Editing a minibinder against D-3-phosphoglycerate dehydrogenase

An arginine sits on a strand of bacterial D-3-phosphoglycerate dehydrogenase, near a helix rich in hydrophobic side chains. That mix of charge and grease is the site for our 73-residue minibinder.

The target, possibly a single domain of the enzyme: MEAQENIGLDVAGKLIHYLETGNSMGSVSVPQLNLPVQHDAHRILHIHKNMPGVMSKVNSIMNKNKANILGQYLQTNTDIGYVATDIDKKTSASILSELKKCNETIRVRTVY

The starting binder: MELTKEEKRIARKIIEEAVKELRKKYSKKQIEKMFDGAALDIIAVVRYAKKNVEFLFAKANYGRKVAKELLNQ

Structure prediction before any mutation:
């Protein structure tokens, strides 16, 4: 009883951290990224199929929207890539729309 | 693949606790948006199929569904 409750609270804490920052350490389903807290950046979290050319598309979208990349963190497993891209300007609807239109995109979201 | 009944029960408990804590800092709309984009819960106790993109989507949709239910009461 108590052991199961403690495990549940620990996992809930990891879920909250992932939702707030994109940090995925301890995840079995999403590639693990140890992400710093970046107060002066705008963070985009992109989960995609692990296929050639995805990062080129992601970075091209940033360039097209004149967003300067302040930091970028990628980890992959066999099937899935997970990239956090910190940019110098607030993420526009255009960036999100273009990322969502990529065939390889599974999910995309922003974190402040 | 679909989550088992027990896996859904465990996932619901985890999501309930996370939403309870998040509501201390975030609005209902902010939390809903977080779950909508997250794709997957971090579920150490919930097993996924070895590999399957559709299975990952199913688990993310369940997490989103539960969060919406809790926030729209």

Every structure and outcome here comes from computation, and none is measured.

At the start, the binder's first helix lays I14, E17, A18, E21 and L22 along the target helix. Binder K25 and Y26 make polar contacts with target E20, while M34 and F35, on the second helix, cover target L19. Each trial edits the current lead, and its edits are kept only if they improve on it.

Problem: Would L40E with A49V hurt how this binder sticks to the target?

Solution: No, the pair is predicted to help a great deal, and it becomes the current lead. Both edits are on the second helix. L40 grazes target S29 and V30, whereas E40 grazes target R107, and V49 reaches target D79, which A49 does not. The binder also settles differently: its A38 meets target Y18, and its D41 rests against target I47 and forms a salt bridge with R107. This new seating probably matters, though neither edit can claim it alone.

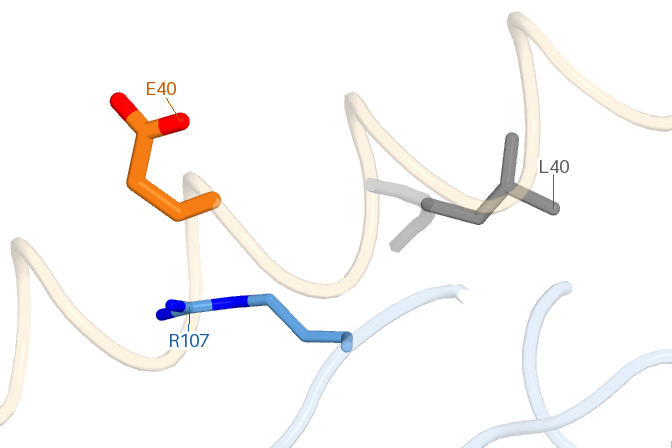
L40E beside target R107, with the old binder overlaid on the new pose, the old side chain gray, the new one orange and target residues blue. In every panel, a dashed line is a polar contact in that particular model; the discussion ignores those that don't recur across predictions.

Problem: How does I14F with A18V fare against the current lead?

Solution: It is predicted to fare worse. On the first helix, F14 keeps target V11 and A12 and adds L15, while V18 trades target I16 for A12. Binder F35 loses target L15, and binder E17 loses target L9 and A12. The extra bulk seems to displace its neighbours.

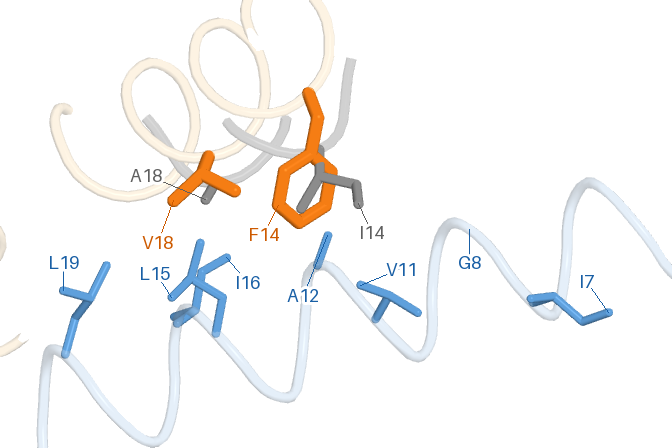
I14F and A18V with target V11, A12, L15 and I16.

Problem: Any binding penalty from M34I with Y48N?

Solution: Yes, a large predicted penalty, with no reliable placement of the binder. In the current lead, M34 touches target L19 and E20, and Y48 lies against target K49, D79, I80 and I106. Asparagine cannot cover what a ring covers, and isoleucine is shorter and stiffer than methionine, so either edit could be responsible.

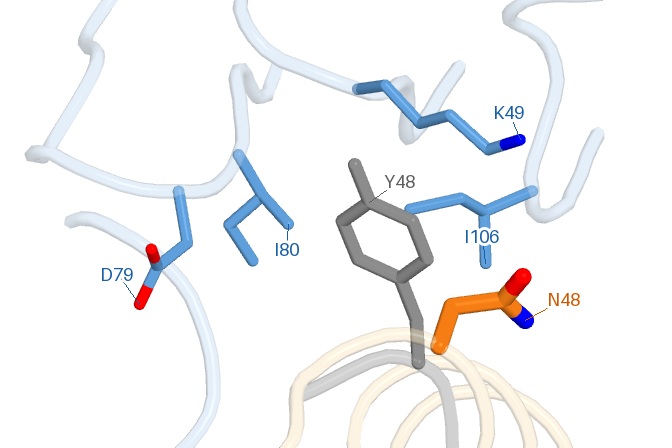
Y48N with target K49, D79, I80 and I106.

Problem: Is the variant with E17I and Y48D predicted to be the better binder?

Solution: No, it is predicted to be far worse, and its position on the target is uncertain. Binder E17 normally touches target L9 and A12. At binder position 48, aspartate replaces the ring with a negative charge, a plausible mismatch for target D79 and the nearby isoleucines.

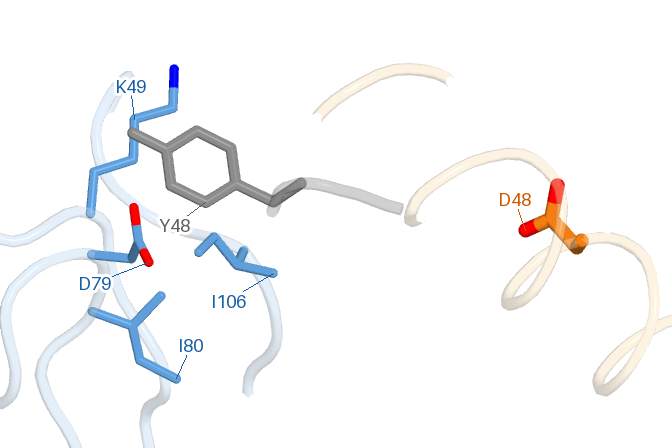
Y48D overlaid on the earlier pose, with target K49, D79, I80 and I106.

Problem: Would E21L with E40I weaken the hold on the target?

Solution: Yes, it is predicted to hurt. L21 touches target I16 just as E21 does, and I40, like E40, only skims target R107. But the binder moves. Its G37 loses a backbone hydrogen bond to R107, its L22 leaves target E20, and its A38 swaps target Y18 for R109. The acid at position 40 may help steady the arrangement near the arginine.

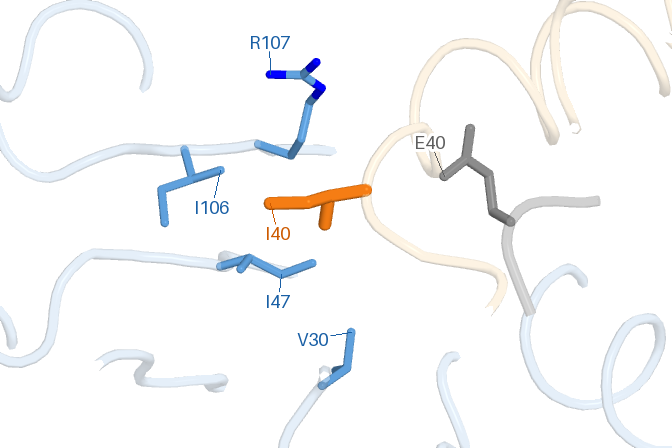
E40I with target V30, I47, I106 and R107, the old binder overlaid on the new pose.

Problem: How does E17K with D41G compare with the current lead?

Solution: It fares far worse in the prediction, which finds no convincing complex. Binder D41 normally forms salt bridges with target R107 and R109, hydrogen-bonds to Y18 and touches I47. Glycine offers none of that and tends to loosen helices. The charge reversal at binder position 17, beside target L9 and A12, may also contribute.

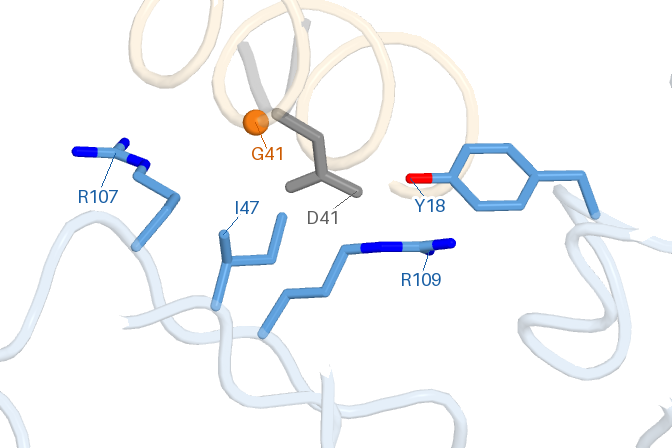
D41G with target Y18, I47, R107 and R109.

Problem: Any binding penalty from Y26N with G37A?

Solution: None is predicted, and no bonus either. In the binder's loop, N26 gives up the tyrosine's hydrogen bond and only brushes target E20. A37 keeps the backbone bond to target R107 and adds contact with R109. The changes may cancel, or both may be minor.

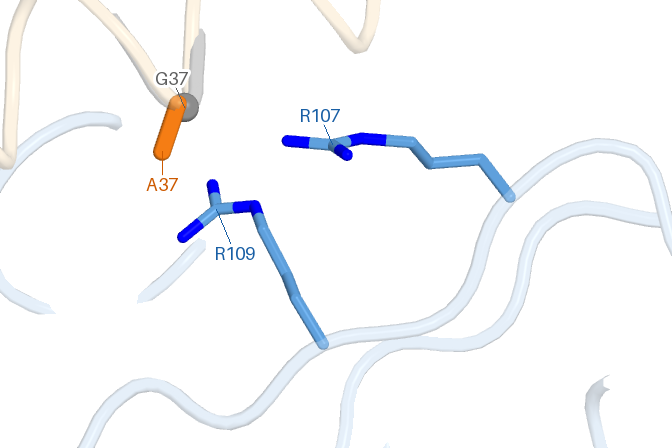
G37A with target R107 and R109.

Problem: Is the variant with K25H and E40W predicted to bind better?

Solution: No, it is predicted to be worse. H25, at the end of the first helix, loses the lysine's salt bridge to target E20. W40 still only grazes target R107, and binder N52 loses a hydrogen bond to target D79. Each edit removes a charge that complements the target, which could explain the decline.

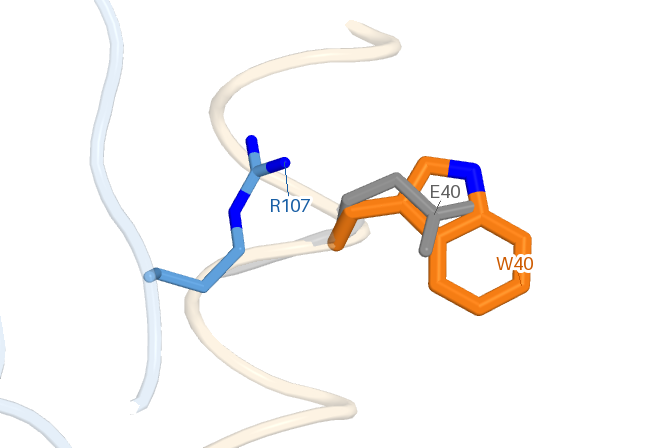
E40W beside target R107.

Problem: Would L22M hurt binding?

Solution: No, the prediction shows no real effect. M22 keeps target I16 and trades E20 for L19, while binder Y48 and N52 lose touch with target D79. One flexible hydrophobic side chain apparently stands in for another of similar size.

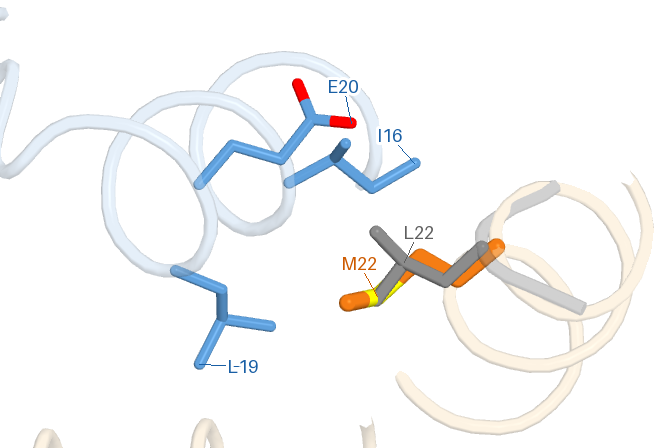
L22M with target I16, L19 and E20.

Problem: How does A18M fare against the current lead?

Solution: It is predicted to fare worse. Alanine touches target L15 and I16, and methionine adds A12 and L19. Yet binder L22 loses target E20, and binder F35 again loses target L15, as in the trial containing A18V. The helices seem to fit too closely here for a larger side chain.

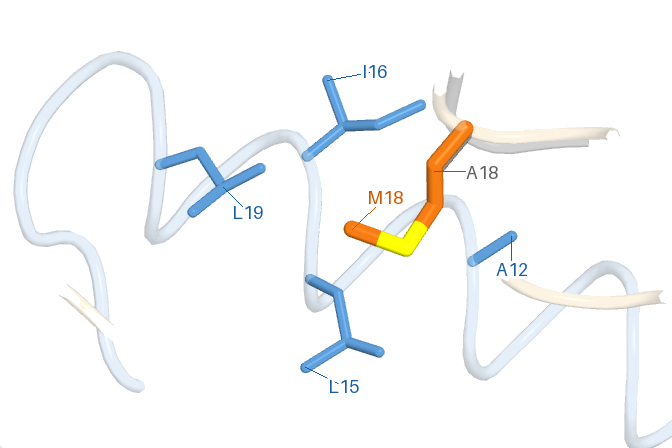
A18M with target A12, L15, I16 and L19.

Problem: Any binding penalty from I10W?

Solution: None, and no predicted bonus either. I10, on the first helix, has no lasting contact with the target, while tryptophan reaches target Q4. Touching a polar residue at the edge of the site appears to add little.

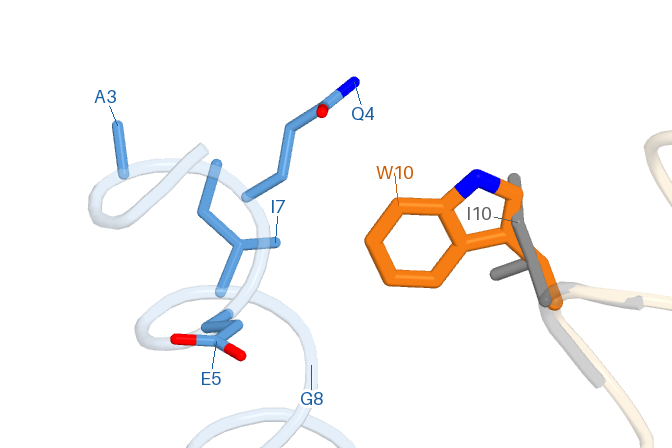
I10W with target Q4, I7 and G8.

Problem: Is the variant with D36A and D41Y predicted to be the better binder?

Solution: No, it is predicted to be far worse, without a trustworthy docked position. Binder D36 does not engage the target, so suspicion falls on D41Y. It puts a bulky neutral ring where a small acid pairs with target R107 and R109.

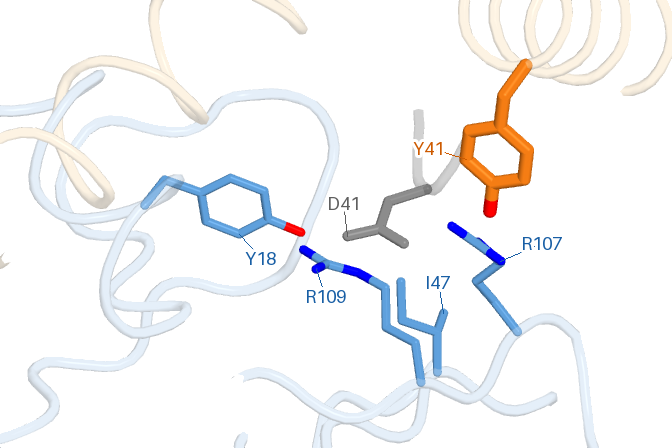
D41Y overlaid on the earlier pose, with target Y18, I47, R107 and R109.

Problem: Would D36S hurt how the binder sticks?

Solution: No, it is expected to make little difference. Neither side chain holds on to the target from this spot on the second helix. The charge here looks dispensable, which strengthens the case against D41Y in the previous trial.

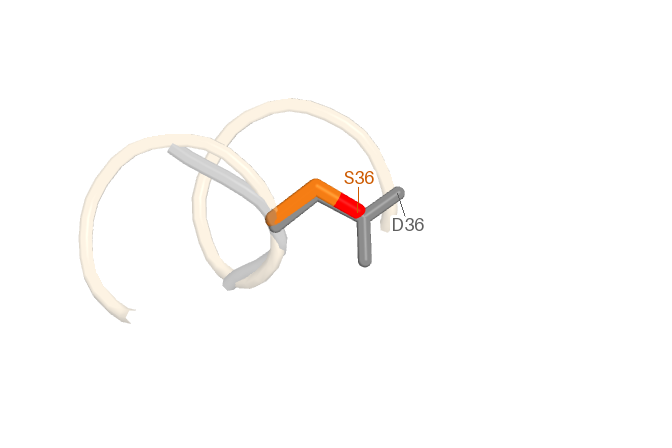
D36S, with no target residue close enough to draw.

Problem: How does L22E with A38D compare with the current lead?

Solution: It is predicted to fare far worse, and no dependable complex emerges. Binder L22 normally meets target I16 and E20, and binder A38 meets target Y18. Both edits put charge into nonpolar contacts, where shedding water is costly, and E22 may also repel target E20.

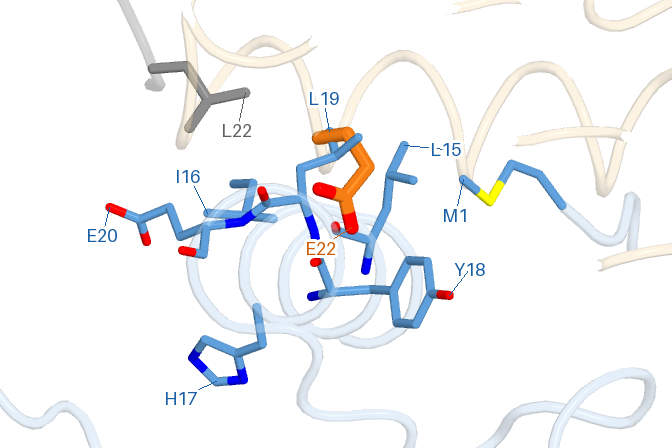
L22E overlaid on the earlier pose, with target I16, Y18, L19 and E20.

Problem: Any binding penalty from F35L with D41S?

Solution: Yes, a large one is predicted, with the binder's placement left in doubt. Leucine shrinks the side chain covering target L15 and L19, and serine cannot form salt bridges with target R107 and R109. Glycine, tyrosine and serine at binder position 41 all accompany a collapse. That points to the aspartate, although each comes with another edit.

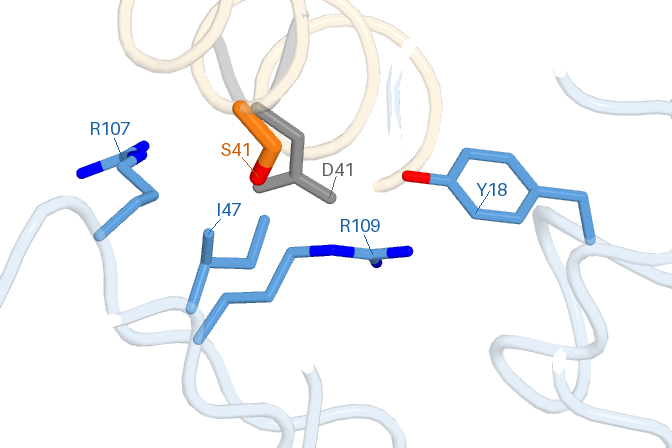
D41S with target Y18, I47, R107 and R109.

Problem: Is R23K predicted to make a better binder?

Solution: No, it is predicted to be comparable. This position on the first helix keeps its positive charge and stays clear of the target with either side chain.

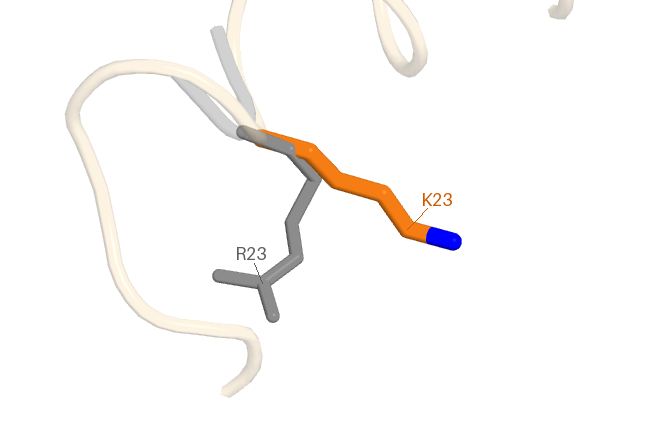
R23K, with no target residue near enough to show.

Problem: Would A11V with L22F hurt binding?

Solution: Yes, it is predicted to hurt. Binder position 11 stays off the target, while F22 keeps target I16 and E20 and adds L19. Binder Y26 and Q30 pick up target Y112, and binder K33 hydrogen-bonds to target T110. However, binder E17 loses target L9 and A12, and binder A18 loses target L15. The added bulk may lever the first helix out of its close fit.

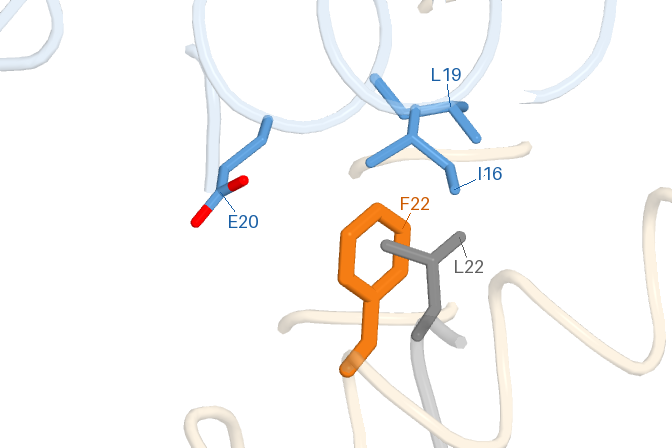
L22F with target I16, L19 and E20.

Problem: How does E17I alone fare against the current lead?

Solution: It is predicted to fare better, and becomes the current lead. I17 touches the same target residues as the glutamate, L9 and A12, and a hydrophobic side chain probably suits those nonpolar partners better. The gain comes even though binder Y48 and N52 lose target D79. It also suggests that Y48D drives the collapse in the earlier trial containing E17I.

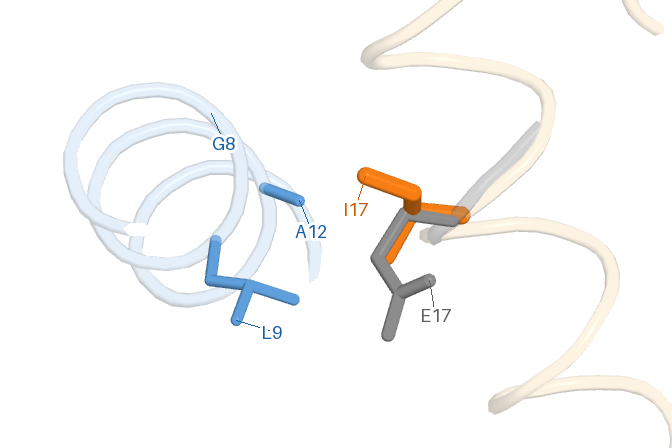
E17I with target G8, L9 and A12.

Problem: Any binding penalty from E6K with V46A?

Solution: None; the pair brings a large predicted bonus and is kept. Neither position 6 on the first helix nor 46 on the second touches the target consistently, before or after, so the contacts do not explain the gain. Overall charge or the binder's internal packing could be involved.

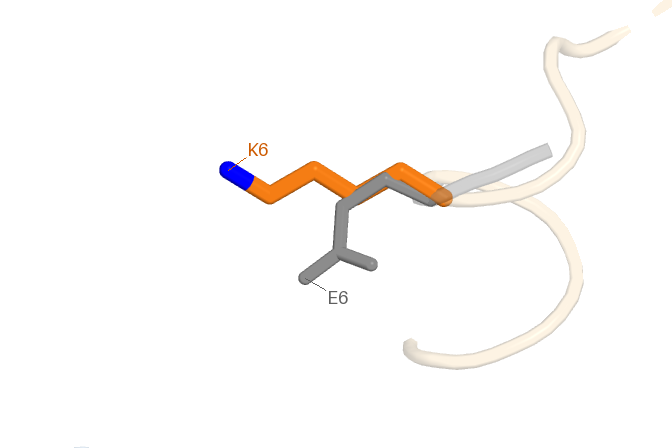
E6K, with no target residue within drawing range.

That last variant is the best overall. It carries E6K, E17I, L40E, V46A and A49V, has a confidently modelled interface, and is predicted to bind far better than the start.

The final binder: MELTKKEKRIARKIIEIAVKELRKKYSKKQIEKMFDGAAEDIIAVARYVKKNVEFLFAKANYGRKVAKELLNQ

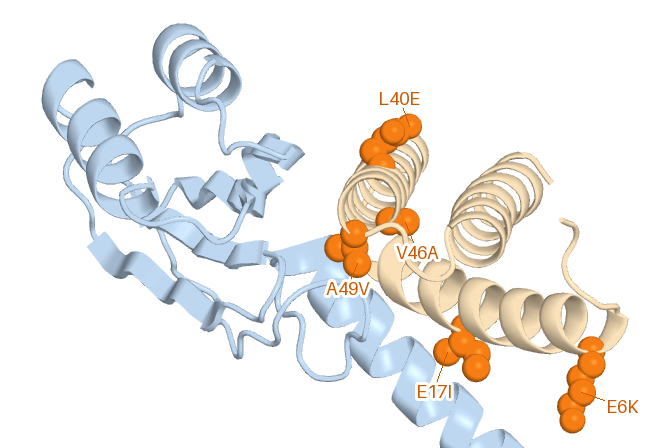
The final complex, with the target pale blue, the binder pale orange and side chains that differ from the start as orange spheres.

So what does this target want? Along its helix, the predictions favor a snug hydrophobic face: binder I14 and I17 against target L9, V11 and A12, a small A18, leucine or methionine at 22, and M34 and F35 over target L19. Binder K25 supplies a complementary charge for target E20.

On the strand side, they favor an aspartate at binder position 41, meeting target Y18, R107 and R109, with a small A38 and an acidic E40 nearby. They also favor the ring of binder Y48 against target K49, I80 and I106, with binder V49 by target D79. Most of these preferences rest on paired edits, so they are less certain than those for I17 and A18. Away from the interface, binder K6 and A46 are favored together, for reasons that remain unclear.

The predictions argue against removing binder D41 or Y48, putting acids at binder positions 22 and 38, and crowding the first helix with larger side chains. Against this target, extra contacts often come at the expense of an existing fit.